# Mutating a nanobody against an archaeal PqqD family protein

The target is a PqqD family protein from Archaea.

Target sequence: MELEKLYKKGNVARAEDGSLLLVNDDKVAYSVNEVVIMIWDVCNGISFKELVNVIASSSGEDTAQLKPALEGLINEMVEAKLIEIR

Starting nanobody, numbered sequentially along the chain: QVQLVESGGGLVQAGGSLRLSCTASGRTFGRLTMAWFRQAPGKERDRVSAISWDGGETWYHDSVKGRFTISRDNAKNTVYLQMNSLKPEDTAVYYCAAWPPPRGEYSISRIYWGQGTQVTVSS

Co-folded model of the target and the binder:
């Protein structure tokens, strides 16, 4: 975990009505919100620990509650091929 | 694991009406937001209308507001798009889409698509 780095994959698509999508390289689309896009976008070679610190600083949320939520999201995005762990 | 099958497309003269249907099937088709999108040749796919899982919230693109009505019949796992006062500009392939509602702020929802049904409005 500490040595592993998170890299975003895929692209953002914005529908005409303002709906937000992330589309992976296999062309599978996922409905997302602005917060998820921001989290995905900062994954450009940072560790999970660094991600937690960045989001906690931005949101003011308690790290103890934020960490399991972000872990769940990152696991979903890895499964969705929207994040790669290297 | 959600399969969507559209029907009801066809050729119609301007001013006419069509009703599109989309039936969802699959082992776990719980609560789904459902929507209609359309794509004209050479253009991006745009959302036309959407309806919440319980039917309590609807949305319409400005270009169809007042002419199109989305509805759902949860007993039949079916969403409908009633299209009235059709214009040549409405010509497109219409796609049904579905996704579960977000489970929280930190989640993603896979979007499921149908194969599309052609609607052609002649002048």
């Amino acid at each position: 975990m500490e040595l592993e780095k998170l890299y975003k994959k895929g692209n953002v698509a914005r529908a005409e009505d303002g709906s937000l999508l992330l589309v992976n390289d296999d062309k599978v689309a996922y409905s997302v919100n602005e917060v998820v896009i921001m989290i995905w976008d900062v994954c450009n070679g940072i560790s999970f620990k660094e991600l937690v610190n960045v989001i906690a600083s931005s949101s003011g949320e308690d790290t103890a509650q934020l960490k399991p939520a972000l872990e769940g999201l990152i696991n979903e995005m890895v499964e969705a091929k929207l994040i790669e762990i290297r | 694991q959600v399969q969507l099958v559209e029907s009801g497309g066809g050729l119609v003269q301007a001013g006419g009406s069509l009703r599109l249907s989309c039936t969802a099937s699959g082992r776990t088709f719980g609560r789904l937001t459902m929507a209609w999108f359309r794509q004209a040749p050479g253009k991006e796919r745009d959302r036309v209308s959407a309806i919440s899982w319980d039917g309590g919230e609807t949305w319409y693109h400005d270009s169809v507001k007042g002419r199109f009505t989305i509805s759902r019949d949860n007993a039949k796992n079916t969403v409908y798009l009633q299209m009235n006062s059709l214009k040549p500009e409405d010509t497109a392939v219409y796609y049904c889409a579905a996704w579960p509602p977000p489970r929280g702020e930190y989640s993603i929802s896979r979007i499921y698509w149908g194969q599309g049904t052609q609607v052609t409005v002649s002048s």

All structures here are predicted, and each mutation's effect comes from comparing computed interfaces rather than from measurement.

## Trial 1: Y106G

The starting design is the first reference. Its Y106, in CDR3, rests against the target's V35, I39, L66, A69, L70 and L73 and hydrogen-bonds to target E61. With glycine here, predicted affinity decreases sharply, and the model finds no reliable binding pose. The ring probably anchors the loop in this hydrophobic patch between helices, which glycine leaves empty.

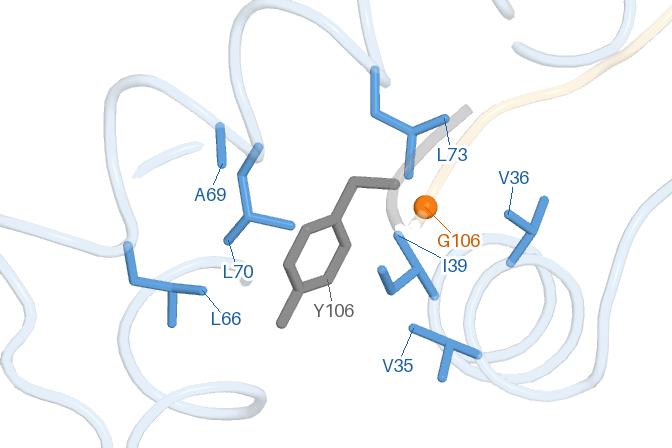
Y106G beside target V35, I39, L66 and L73, with the old side chain gray, the new residue orange and target residues blue. The close-ups each come from a single predicted structure, whose polar contacts are dashed; the text counts only contacts that most of the models share.

## Trial 2: S109Y and R110K

In CDR3, S109 pairs its backbone with that of target S31, while R110 lies against target V28 and Y30. The double mutant is predicted to bind worse. Its placement is uncertain, so disturbed pairing with the target's strand is only a possibility, and neither mutation can be singled out.

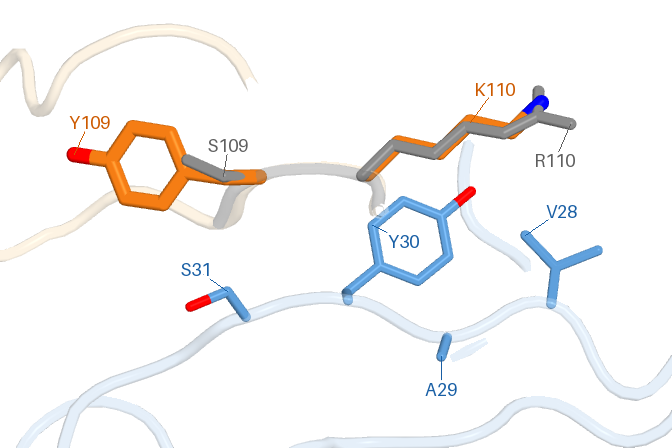
S109Y and R110K near target V28, Y30 and S31.

## Trial 3: P102L

P102, also in CDR3, has no lasting contact with the target. Leucine increases predicted affinity, and this variant becomes the reference. The new side chain reaches target V32 and N33, apparently covering surface that the compact proline ring leaves unused.

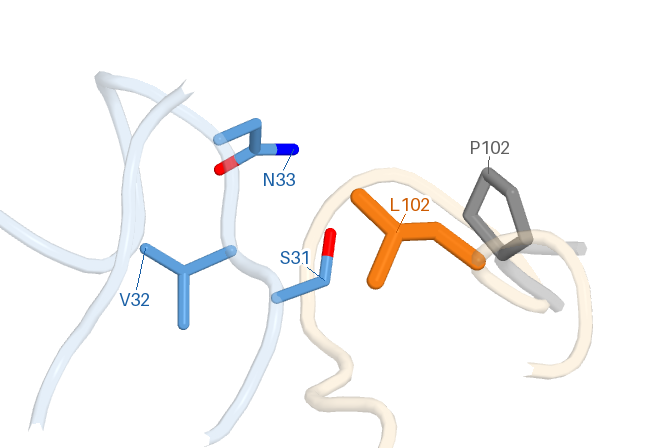
P102L with target S31, V32 and N33.

## Trial 4: M34L, P100L and E105P

Neither M34 in CDR1 nor P100 in CDR3 engages the target. CDR3's E105 makes a backbone hydrogen bond to target N33 and touches target V35, but sits near the like charge of target E61.

Predicted affinity increases, and all three mutations join the reference. P105 keeps the N33 bond but gives up V35, the leucines make no steady contact, and the backbone bond from binder I108 to target E76 disappears. Relief of charge repulsion is a plausible reason, though the mutations are not tested apart.

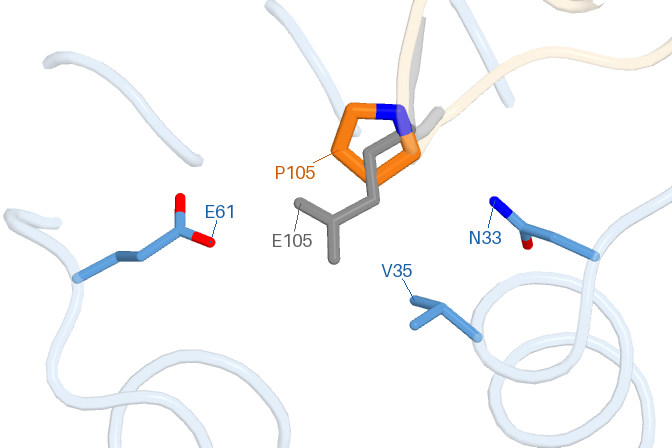
E105P with target N33, V35 and E61.

## Trial 5: I108T, S109N and I111W

In CDR3, I108 nestles against target Y30, V32, E76 and M77, and S109 pairs with target S31. I111 covers target L21, A29, Y30 and S31, bonding backbone to backbone with A29.

This variant is predicted to bind far worse and has no dependable pose. Threonine offers less hydrophobic surface and tryptophan demands much more room, so either could unseat this stretch, as might the asparagine.

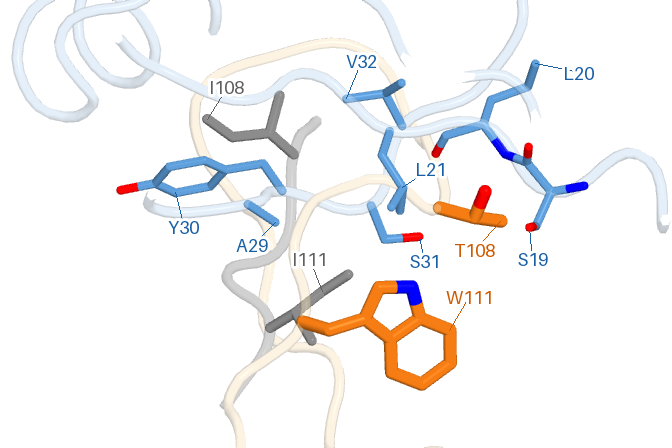
I108T and I111W, laid onto the earlier design's pose, near target L21, A29, Y30 and V32.

## Trial 6: G30S and T33I

The nanobody's G30 and T33 lie in CDR1, without steady target contacts. Together the mutations increase predicted affinity, and both enter the reference. Neither new residue engages the target, so contacts do not explain the gain; an indirect effect on loop shape is possible.

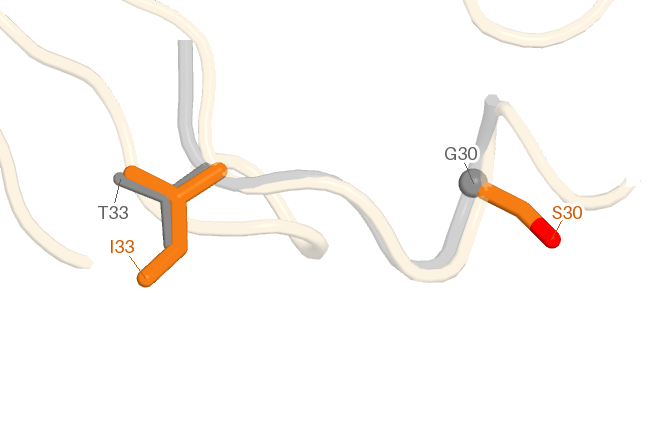
G30S and T33I, with no target residue close enough to be drawn.

## Trial 7: L102F, S107P and R110W

L102 touches target V32 and N33, S107 in CDR3 grazes target V36, L73 and E76, and R110 rests on target V28 and Y30. A large decrease in predicted affinity follows, with no trustworthy pose. The aromatic rings may crowd the interface, or proline may distort the backbone beside binder Y106.

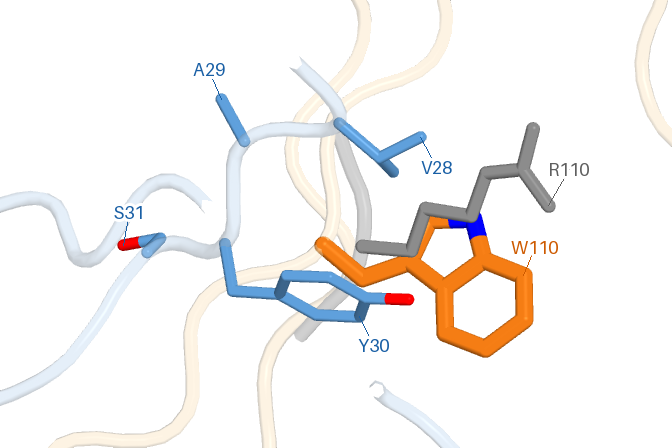
R110W, laid onto the earlier design's pose, near target V28 and Y30.

## Trial 8: W53T, G104S and I111V

W53 in CDR2 has no steady contact, G104 in CDR3 brushes target N33, and I111 sits on the target's L21 and A29 to S31. Predicted affinity is essentially unchanged, so the reference stands. T53 and S104 do not engage the target. V111 loses L21 but keeps its other contacts and backbone bond, which may be the ones that matter.

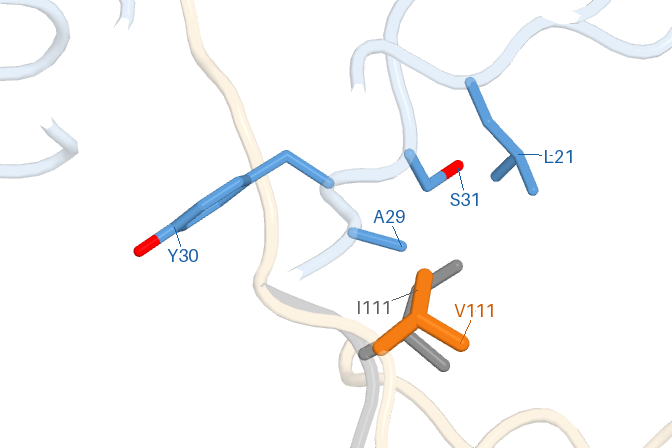
I111V with target L21, A29, Y30 and S31.

## Trial 9: L102P, P105E and I111V

Two reversions accompany the shortening of I111, which reaches target L21. L102 touches target V32 and N33, and P105 bonds to N33 through its backbone.

The variant is predicted to bind worse. P102 loses the leucine's contacts, E105 again approaches target E61, and V111 lets go of L21. Binder D46 also nears the like-charged target E16, while binder H61 touches E16 and I108 regains its bond to target E76. Given trial 8, the reversions are likelier causes than the valine.

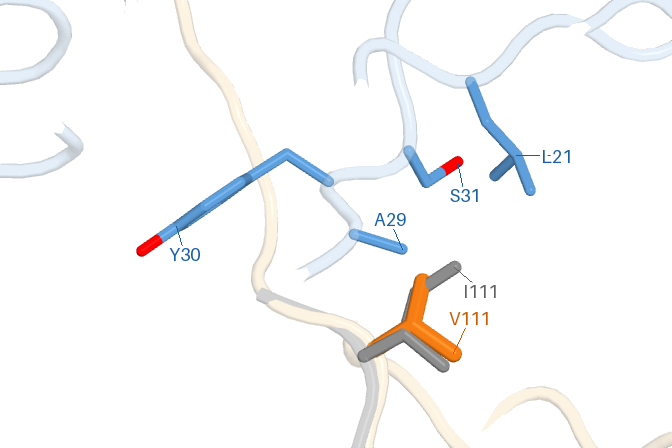
I111V near target L21 and the strand from A29 to S31.

## Trial 10: L102I and R110K

L102 lies on target V32 and N33, and R110 on target V28 and Y30. These conservative mutations decrease predicted affinity. K110 keeps the same partners, whereas I102 trades N33 for target S31. That shift may be responsible, although lysine could also cover Y30 less well than arginine's flat guanidinium group.

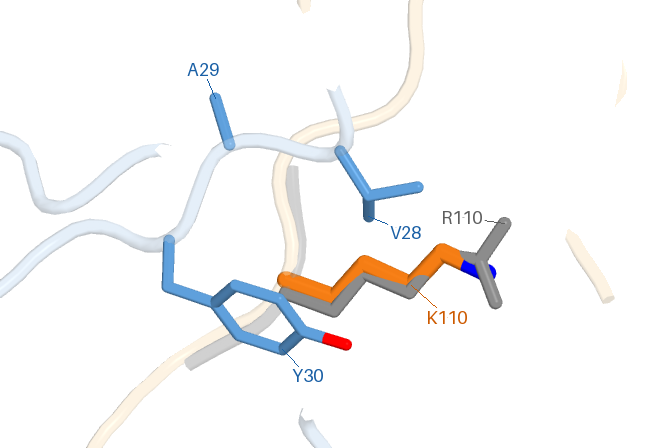
R110K with target V28, A29 and Y30.

## Trial 11: L102I, Y106F and S107N

L102 contacts target V32 and N33, and S107 skims target V36, L73 and E76. Y106 occupies the helical patch, both touching and hydrogen-bonding to target E61.

Predicted binding is much worse. I102 again shifts toward target S31, and N107 stays peripheral. F106 keeps the hydrophobic contacts but, lacking a hydroxyl, loses E61. The larger drop than in trial 10 suggests that this hydrogen bond matters, without isolating it.

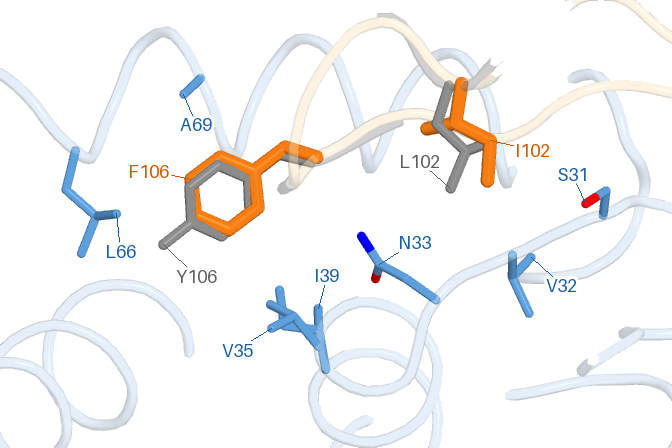
Y106F and L102I with target S31, V32, N33, V35, I39 and L66.

## Trial 12: I111W

I111 rests on target L21 and A29 to S31, with its backbone bonded to A29. Tryptophan alone decreases predicted affinity steeply and leaves the pose unresolved. Since valine appears tolerated, the site probably lacks room for an indole. This mutation could by itself account for trial 5.

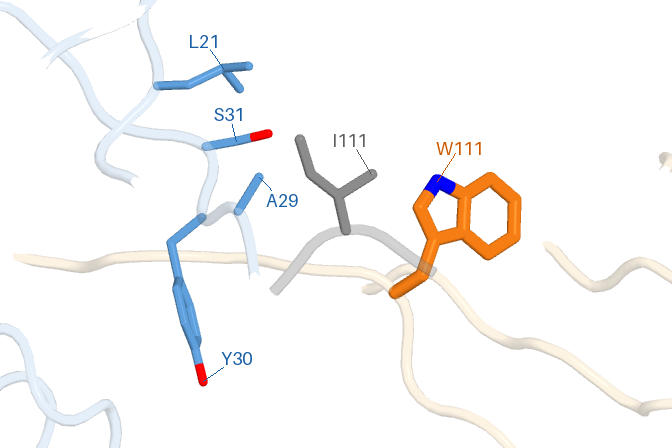
I111W beside target L21, A29, Y30 and S31.

## Trial 13: L102V

L102 spans target V32 and N33. With valine, the nanobody is predicted to bind far worse. V102 touches only target S31, and the returning bond from binder I108 to target E76 does not compensate. Hydrophobicity alone seems insufficient: valine is shorter and, like isoleucine, branches next to the backbone.

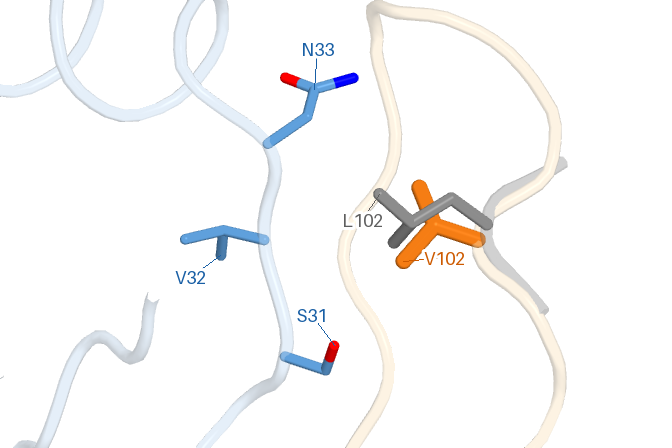
L102V with target S31, V32 and N33.

## Trial 14: I111V

I111 touches target L21 as well as A29, Y30 and S31. Valine on its own leaves predicted affinity about level, and isoleucine is retained. V111 preserves the A29 backbone bond and all the packing except L21, while framework R47 gains a hydrogen bond to target S19. The reach to L21 appears dispensable.

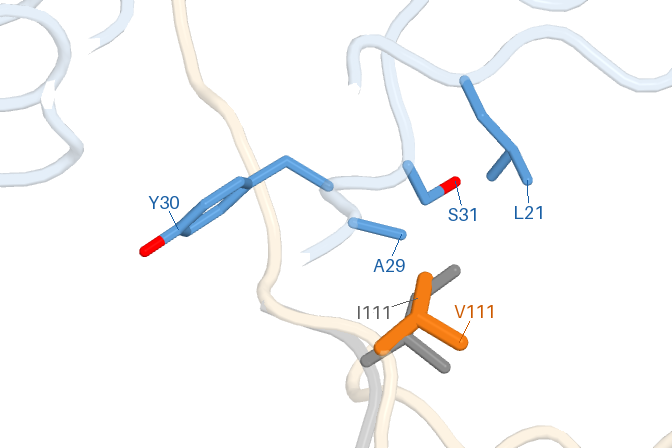
I111V against target L21, A29, Y30 and S31.

## Trial 15: L102R and I108M

L102 meets target V32 and N33, while I108 sits among target Y30, V32, E76 and M77. The pair decreases predicted affinity. R102 keeps V32 and hydrogen-bonds to target S31 but abandons N33. M108 extends to target L82, yet binder Y106 loses target L73. The added contacts may come at the price of a less well seated loop.

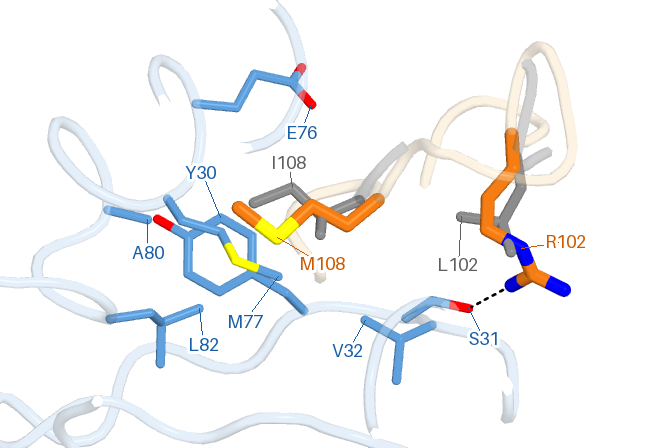
L102R and I108M with target Y30, S31, V32, E76, M77 and L82.

## Trial 16: L102Y

Tyrosine replaces the leucine that packs against target V32 and N33. Predicted affinity decreases greatly. Y102 loses V32 and only brushes N33, suggesting that its rigid ring cannot settle where leucine does. Binder D46 also meets the like-charged target E16, and the bond from binder I108 to target E76 reappears.

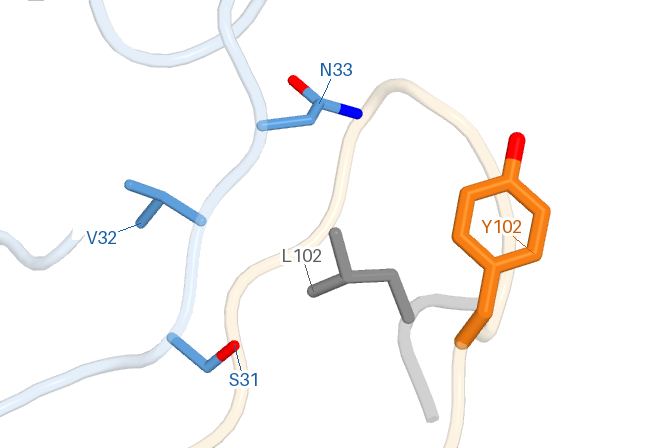
L102Y near target S31, V32 and N33.

## Trial 17: P105F and S107R

P105 bonds through its backbone to target N33, and S107 lightly touches target V36, L73 and E76. The variant is predicted to bind worse. F105 keeps the N33 bond, R107 forms a salt bridge with E76, and binder R47 and I108 gain hydrogen bonds to target S19 and E76, respectively. These contacts do not explain the decrease, but losing proline's backbone restraint might.

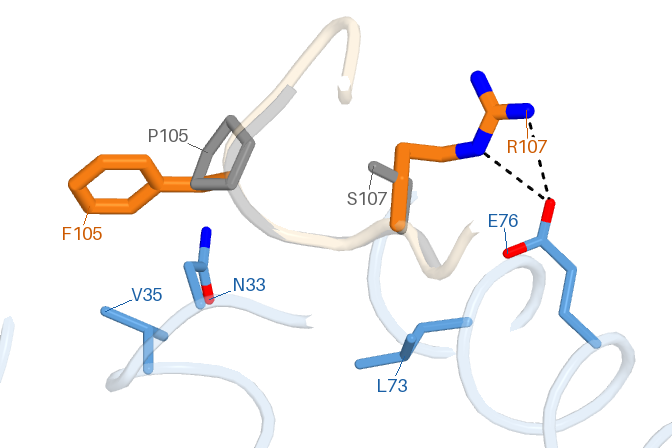
P105F and S107R with target N33, V35, L73 and E76.

## Trial 18: L102F, Y106L and S109R

L102 covers target V32 and N33, Y106 fills the helical patch and bonds to target E61, and S109 pairs with target S31. The result is a large decrease in predicted affinity.

L106 retains target A69, L70 and L73 but loses V35, I39, L66 and E61. F102 exchanges N33 for S31, and R109 keeps the backbone pairing. Binder D46 nears target E16, and I108 again bonds to target E76. The underfilled patch is a likely contributor, alongside the loss of leucine at 102.

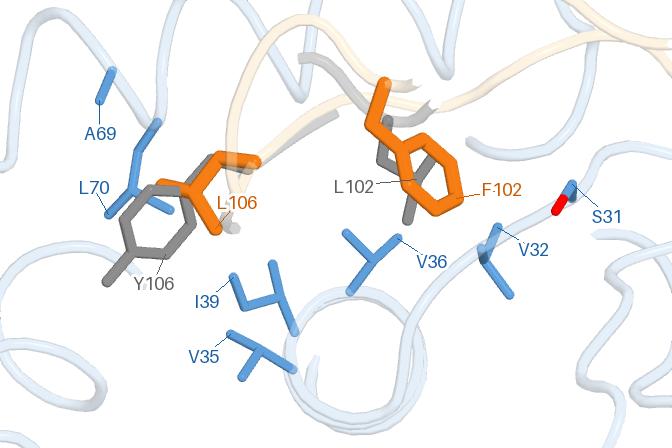
Y106L and L102F with target S31, V32, V35, I39, A69 and L70.

## Trial 19: W53T, L100R and I111V

W53 and L100 have no lasting target contacts, while I111 lies on target L21 and A29 to S31. Predicted affinity hardly moves, and the reference is kept. T53 and R100 remain unengaged, and V111 again loses only L21. Positions 53 and 100 appear to tolerate quite different chemistry.

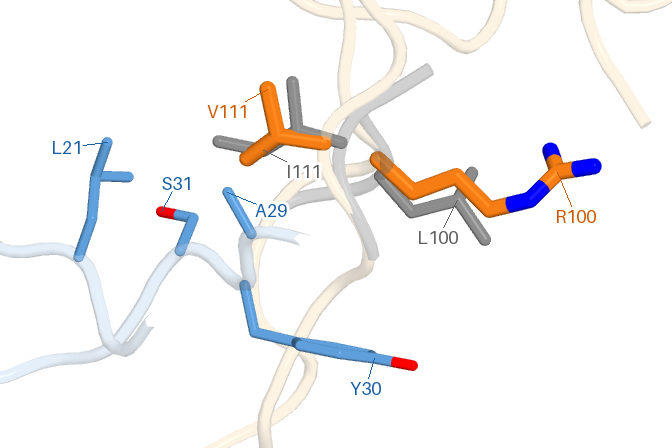
I111V next to target L21, A29, Y30 and S31.

## The resulting design

The best design is the reference from trial 6, carrying G30S, T33I, M34L, P100L, P102L and E105P. It is predicted to bind far better than the starting nanobody, with moderate confidence in the modelled interface.

Final sequence: QVQLVESGGGLVQAGGSLRLSCTASGRTFSRLILAWFRQAPGKERDRVSAISWDGGETWYHDSVKGRFTISRDNAKNTVYLQMNSLKPEDTAVYYCAAWLPLRGPYSISRIYWGQGTQVTVSS

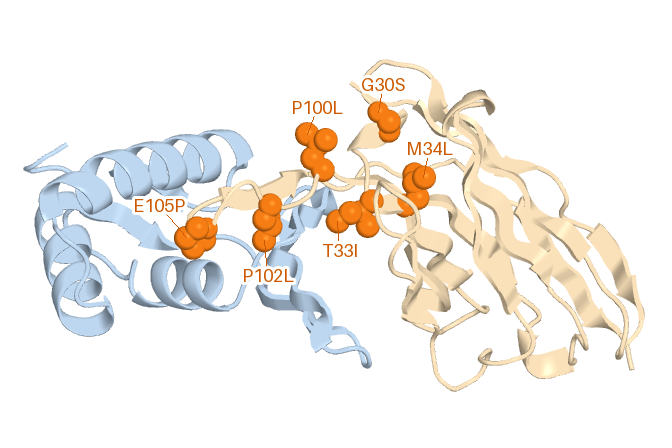
The whole final complex, with the target pale blue, the nanobody pale orange and side chains that differ from the start as orange spheres.

## What this target wants from a binder

The predictions favor an interface carried by CDR3. Tyrosine at binder position 106 supplies both a ring for the target's hydrophobic helical patch and a hydroxyl for target E61. Leucine at 102 best fits target V32 and N33; shorter, beta-branched, aromatic and charged alternatives all appear in designs with lower predicted affinity. Proline at 105 keeps the backbone bond to N33 without placing an acid near E61.

Along the target's strand, the favored designs pair the backbones of binder 109 and 111 with target S31 and A29. They keep isoleucine at 108 and arginine at 110, though neither is tested alone, and accept isoleucine or valine at 111. Binder R47, W59 and H61 meet the target's acidic E16 and D17, and W99 touches target S31, but these positions are never varied.

The predictions argue against shrinking Y106, putting tryptophan at 111 or bringing acidic side chains toward the target's glutamates. An extra hydrogen bond or salt bridge to target E76 does not by itself signal better predicted binding, whereas changes away from the contacts, as in CDR1, can improve it.